A binder for this site on a bacterial CENP-V/GFA domain-containing protein has to cover exposed aromatic and aliphatic side chains while accommodating the charged groups around them. The candidate is a 74-residue minibinder. All structures and effects here come from structure prediction, with no binding measured.

Target: MTNKKKTQEQAVKEASAINLEGGCLCGALRYSVSAMPFDADHCHCRICQKSTGAVVGSWMDFLIEQISWLCGKPSEYASSDTTRRGFCSNCGTSISFRDTKHPKYYTLSIASLDESHLVPVKYHIHTSSQISWLCIKDDTPKYPGSRR

Starting design: QPESPERQAYRAEFERLVEAYEKAPEDDKVYEILIARSAVEQGVEAGLAILSPEEAEILKELAKADLGNHPIFQ

Here is the predicted structure of the unmutated complex.
Amino acid sequence: MTNKKKTQEQAVKEASAINLEGGCLCGALRYSVSAMPFDADHCHCRICQKSTGAVVGSWMDFLIEQISWLCGKPSEYASSDTTRRGFCSNCGTSISFRDTKHPKYYTLSIASLDESHLVPVKYHIHTSSQISWLCIKDDTPKYPGSRR
Amino acid sequence: QPESPERQAYRAEFERLVEAYEKAPEDDKVYEILIARSAVEQGVEAGLAILSPEEAEILKELAKADLGNHPIFQ
């Protein structure tokens, strides 16, 4: 057992770094992130509603180098010329969003975190298409369209 | 008093993020503002950022505004 020094250095790095993990329902997709997201929102747009199958999409944003895929990679649906929505082809979990015009950034579903409570949402967008009976009680800003 | 090493590193990171914003392509600037704002907020919550209330408000305004027209840059 002569490689203890290298193993100890790995363990120290892993213990000292921010490391949040998440994935899809079935486990075929797993990721880790090395930082807290730089932004997080509830999106009430119709595309988020349909693509997730939920009344609101809840998203967190990263620099793409902060994300490591531990298992698998999302399948993608091209929801426009430039937007790609990631999902698990085995279980259907809607997990990610990216814009090909801004390749440095990558968006993950807050709900796909193992401990989703660790990421608080900062605001709501596209409330103009919010479902009228949906009430989310919080004190965060609400924007009818995109944030400006 | 001299700044702690942790606060010096935090201030250096803030300055680096402002420079990254200034150098970013126009299409990326909104993301770079959000990144810089998040770094400041995390530093304040961790007790590493000892920004004056005025400096903290300037950063929040920069995150909302076109920096080319902000009084600080004129």

Each round makes replacements in the binder and is compared with the reference, the best design so far.

Round 1 changes Tyr10 to Phe, Pro25 to Asp and Ile72 to Phe, and predicted affinity decreases. Tyr10 in helix 1 and the two loop residues have no stable target contact to lose, so the contacts do not explain why the variant cannot be placed reliably.

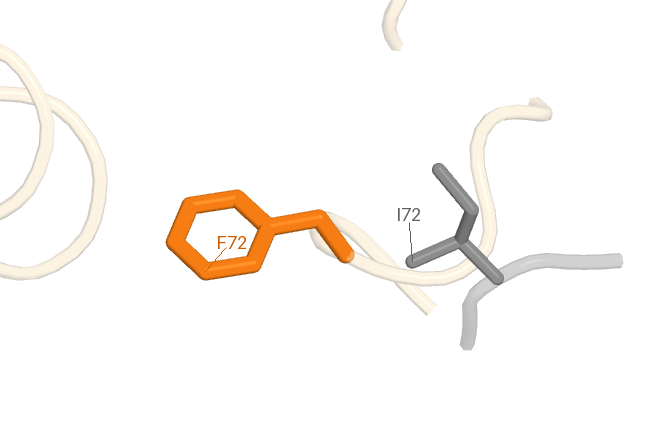
Ile72 to Phe overlaid on the reference pose, old side chain gray and new orange, with no target residue (otherwise blue) near enough to draw. Dashes in these pictures mark polar contacts in a single prediction; the discussion ignores those that don't recur across predictions.

In round 2, Asp27 to Glu and Glu32 to Thr together rank lower. In helix 2 of the reference, Asp27 rests against target His102, while Glu32 forms a salt bridge with target Lys104 and a hydrogen bond with Tyr105. A short, neutral threonine probably cannot do the same, though the new pose is uncertain.

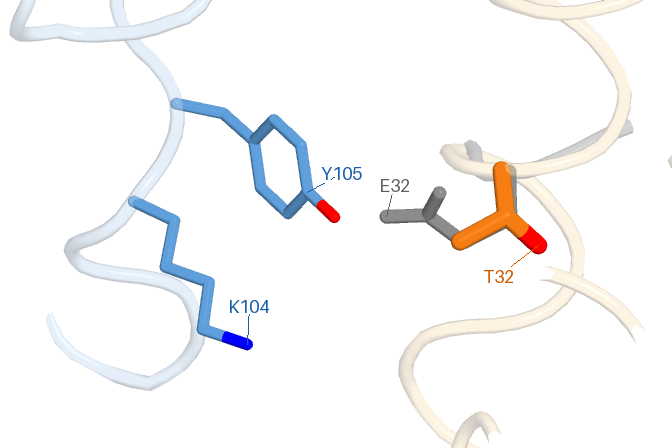
Glu32 to Thr, with target Lys104 and Tyr105.

Round 3 pairs Asp27 to Asn with Ile35 to Tyr, for a predicted loss. Ile35, on helix 2, nestles among target Phe38, Leu63 and Tyr105. Tyrosine may be too bulky there, but a charge beside target His102 also disappears, and no dependable pose emerges.

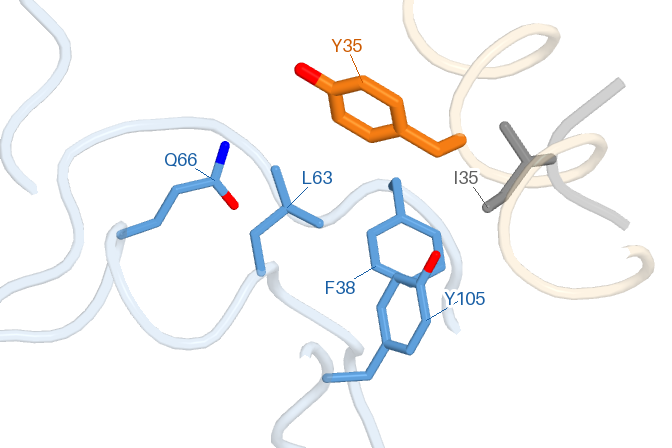
Ile35 to Tyr, with target Phe38, Leu63 and Tyr105.

Round 4 tries Glu32 to Arg and Arg37 to Tyr, and predicted affinity decreases sharply. Replacing Arg37 in helix 2 removes a positive charge near target Arg147, but Arg32 puts one where glutamate pairs with target Lys104. Repulsion is plausible, although the variant's placement is unresolved.

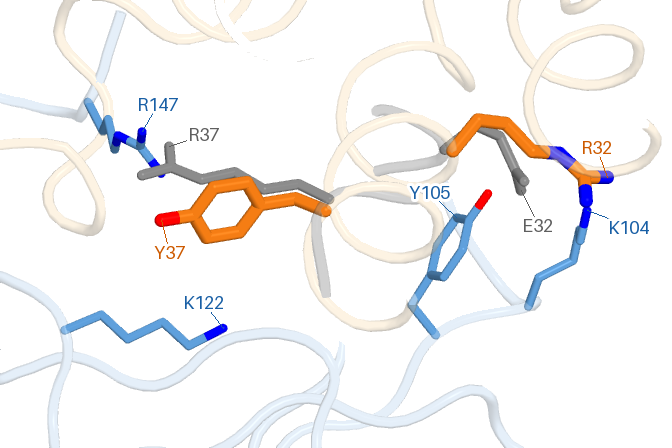
Glu32 to Arg and Arg37 to Tyr overlaid on the reference pose, with target Lys104, Tyr105, Lys122 and Arg147.

Asp28 to Tyr and Glu41 to Trp, in round 5, are expected to hurt. Both acids lie on helix 2, where Asp28 hydrogen-bonds to target His102 and Glu41 pairs with target Lys122. Large neutral rings likely forfeit these interactions, and the variant docks without confidence.

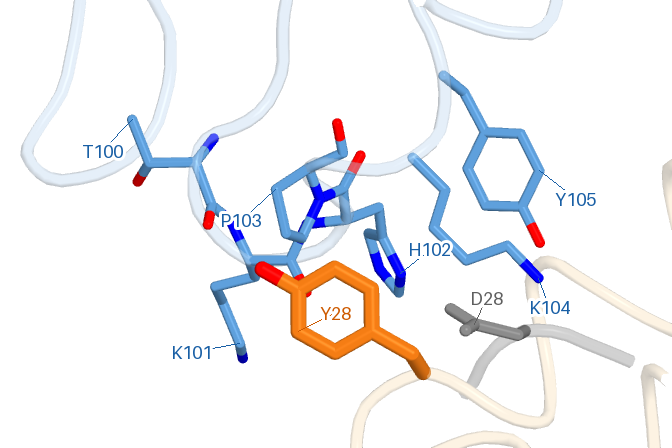
Asp28 to Tyr overlaid on the reference pose, with target His102, Lys104 and Tyr105.

Round 6 makes Leu34 to His and Ile35 to Glu, which are predicted to diminish binding. The original helix 2 neighbours both cover target Phe38, with Leu34 also against Asp39. Polar groups presumably suit that ring poorly, though there is no reliable pose to inspect.

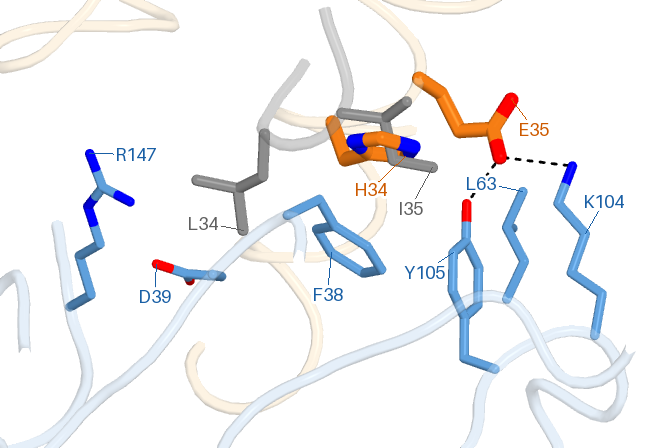
Leu34 to His and Ile35 to Glu, with target Phe38, Asp39, Leu63 and Tyr105.

With Leu34 to Asp and Ile35 to Trp, round 7 ranks lower. The pose is again uncertain. Aspartate would bring a like charge toward target Asp39, and tryptophan, though hydrophobic, may overfill the space that isoleucine occupies.

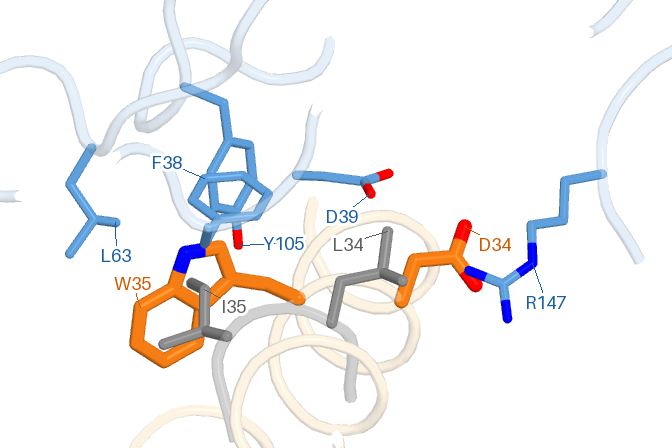
Leu34 to Asp and Ile35 to Trp overlaid on the reference pose, with target Phe38, Asp39, Leu63 and Tyr105.

Round 8 combines Pro25 to Asp with Val44 to Gly, and predicted affinity increases greatly, making this the reference. Neither loop position has a lasting contact beforehand, and afterwards only Asp25 grazes target His102. The whole binder shifts, however: its Arg16 meets target Leu63, its Leu67 meets target Arg148, and its Gln42 hydrogen-bonds to the backbone of target Pro37. Binder Arg37 escapes the like charge of target Arg147, while binder Glu32 loses its salt bridge. Freer loops may permit the new fit, but neither replacement can be credited alone.

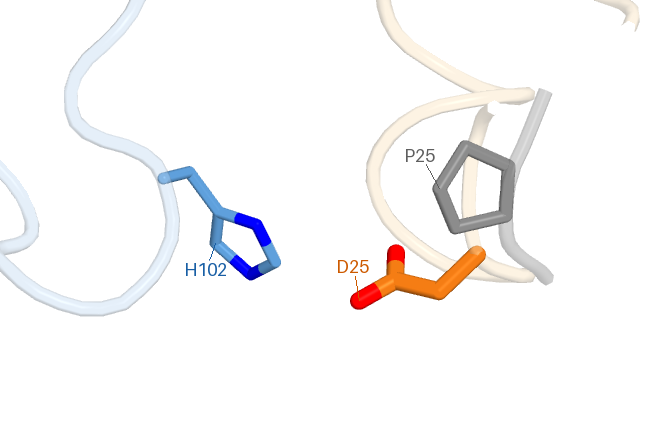
Pro25 to Asp, with target His102.

In round 9, Asp28 to Glu and Ser38 to Asn are predicted to boost binding, and both are kept. Position 28 trades its hydrogen bond to target His102 for a salt bridge with Lys104, probably through glutamate's longer reach. Position 38, also on helix 2, stays against target Phe38 and adds a hydrogen bond to Lys122. Binder Asp25 now hydrogen-bonds to target His102, while binder Gln42 loses its contacts.

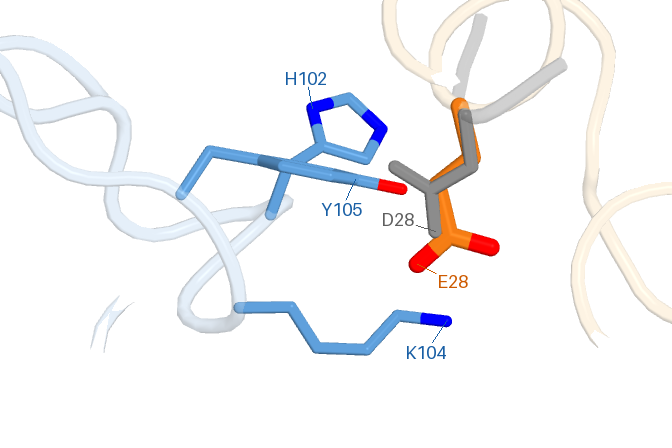
Asp28 to Glu, with target His102, Lys104 and Tyr105.

Round 10 introduces Gln42 to Arg, Asn69 to Asp and Pro71 to His, a predicted gain that becomes the reference. In the binder's tail, position 69 turns a hydrogen bond with target Arg148 into a salt bridge, and His70 settles against target Ser146 and bonds to the Arg147 backbone. Arg42 and His71 hold no steady contacts. The better-anchored tail may outweigh the loss of binder Asn38's hydrogen bond and of binder Tyr31's contact with target Phe38.

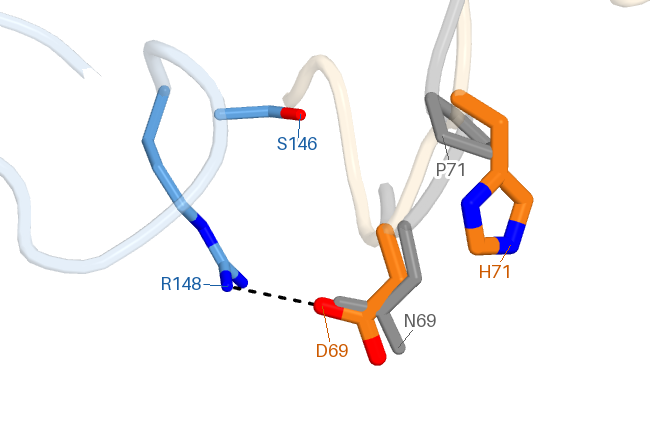
Asn69 to Asp and Pro71 to His, with target Ser146 and Arg148.

Round 11, Asp25 to Pro with Tyr31 to Lys, ranks far lower. Tyr31 on helix 2 lies against target His102 and Tyr105, whereas lysine lies against Phe38 and Tyr105. Position 25 loses its slight touch on His102, and the binder moves, pulling its Leu34 off target Phe38 and its Arg16 off target Leu63. The missing ring, the stiffer loop or both could be responsible.

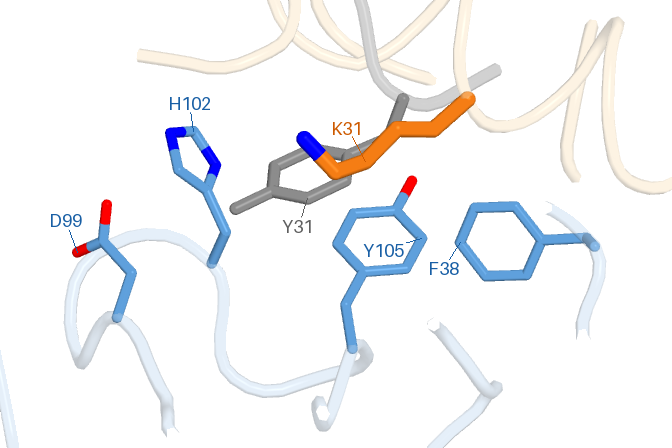
Tyr31 to Lys, with target Phe38, His102 and Tyr105.

Glu32 to Met, Asn38 to Leu and Gln74 to His bring a large predicted loss in round 12. In the reference these residues touch target Tyr105, Phe38 and His126, respectively. Methionine would give up glutamate's hydrogen bond, but without a trustworthy pose the cause stays open.

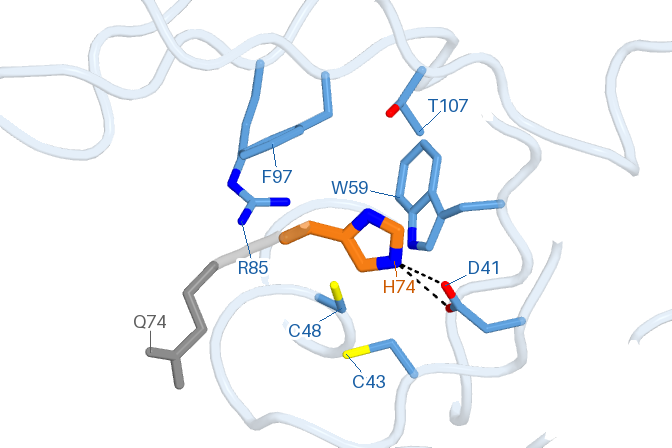
Gln74 to His, with target Asp41, Trp59, Arg85 and Phe97.

In round 13, Arg16 to Val and Phe73 to Val are expected to hurt. Position 16, on helix 1, no longer reaches target Leu63. In the tail, position 73 moves from target Asp61 and Arg147 to Thr83 and Asp99, and binder His70 loses its hydrogen bonds. Valine may be too short at either position.

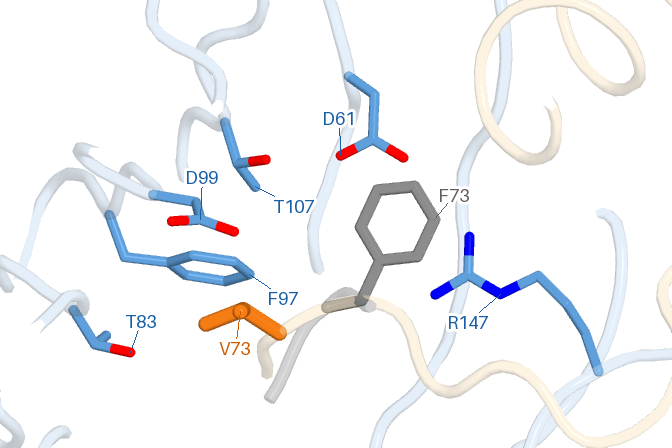
Phe73 to Val, with target Asp61, Thr83, Asp99 and Arg147.

Round 14 makes Glu28 to Asp, Asn38 to Ser and Leu67 to Phe, and predicted affinity decreases steeply. All three keep their partners, including target Lys104 for Asp28, so their own contacts explain little. Binder His70 does lose its packing against target Ser146 and its bond to the Arg147 backbone, suggesting a disturbed tail.

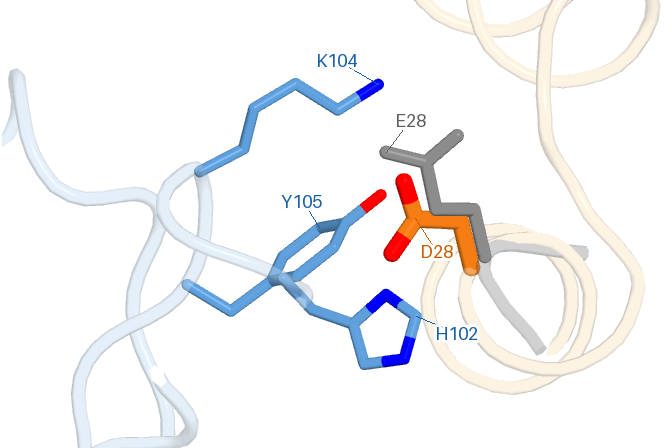
Glu28 to Asp, with target His102, Lys104 and Tyr105.

Pro5 to Phe and Leu67 to Glu, in round 15, are predicted to diminish binding greatly. Position 5, on helix 1, loses a faint contact with target Ala15. Glu67 gains a salbridge to target Arg147 but gives up leucine's packing along Arg147 and Arg148, and binder Arg37 again approaches a like charge. Nonpolar contact with these arginines may matter more here than charge pairing.

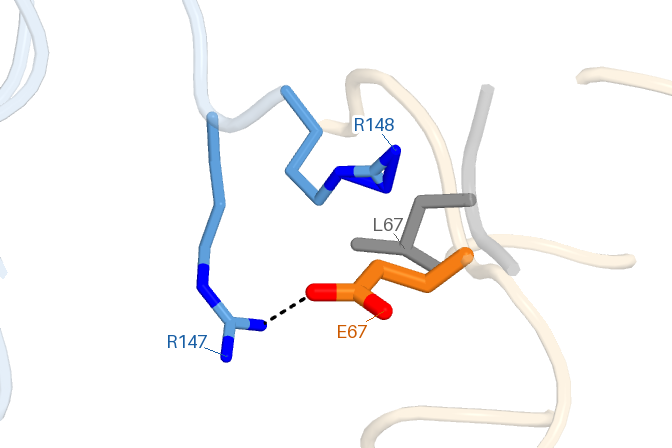
Leu67 to Glu, with target Arg147 and Arg148.

Round 16 tries Glu28 to Asp, Asn38 to Ser and Ile72 to Val, and ranks much lower. Asp28 hydrogen-bonds to target His102 but lacks the Lys104 salt bridge, Ser38 stays on target Phe38, and position 72 only brushes the target either way. Binder His70 loses contacts much as in round 14, which casts suspicion on the shared replacements without isolating either.

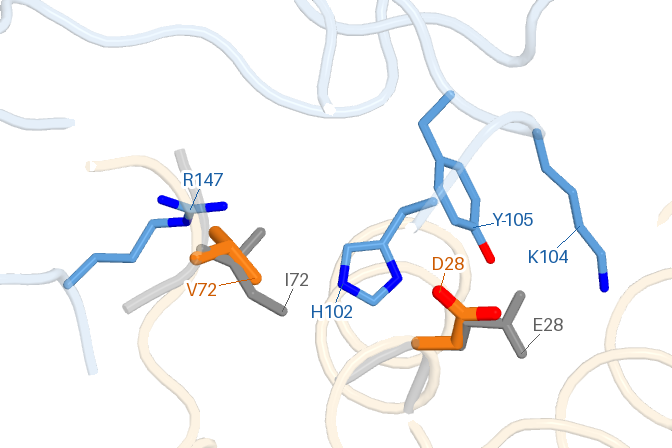
Glu28 to Asp and Ile72 to Val, with target His102, Lys104, Tyr105 and Arg147.

In round 17, Asn38 to Ser and Phe73 to Arg leave predicted affinity about level, and the reference stands. Ser38 still touches target Phe38. Arg73 replaces phenylalanine's packing with salt bridges to target Asp41 and Asp61, hydrogen bonds to Arg85 and Thr107, and contact with Cys43, Trp59 and Ile125. The cost of burying a charge, or the serine, may offset these additions.

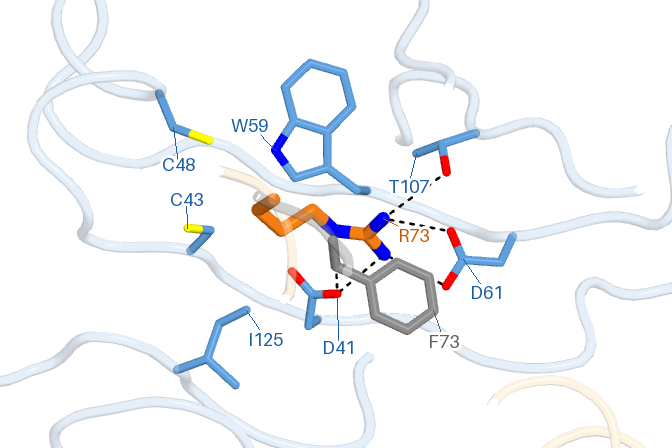
Phe73 to Arg, with target Asp41, Trp59, Asp61 and Thr107.

The best design is that of round 10, which ranks far higher than the start and has a confidently predicted interface. It carries Pro25 to Asp, Asp28 to Glu, Ser38 to Asn, Gln42 to Arg, Val44 to Gly, Asn69 to Asp and Pro71 to His.

Final design: QPESPERQAYRAEFERLVEAYEKADEDEKVYEILIARNAVERGGEAGLAILSPEEAEILKELAKADLGDHHIFQ

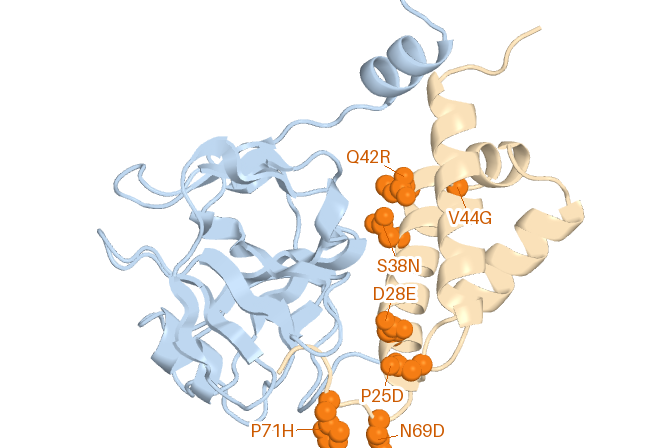
The final complex, target pale blue and binder pale orange, with side chains that differ from the start as orange spheres.

Although the replacements always come in groups, the predictions favor a recognizable pattern. Helix 2 of the binder supplies aliphatic Leu34 and Ile35 over target Phe38, and aromatic Tyr31 against target His102 and Tyr105. Acids surround this core, with Glu28, Glu32 and Glu41 facing target Lys104, Tyr105 and Lys122, respectively. In the tail, hydrophobic Leu67 and Phe73, acidic Asp69 and hydrogen-bonding His70 hold target Ser146 to Arg148, and arginine appears tolerable at binder position 73. The loops do best with Asp25 and Gly44 together. The predictions disfavor variants with polar or oversized residues at binder positions 34 and 35, those that remove or reverse the acids facing the target's lysines, and those that loosen the tail around His70.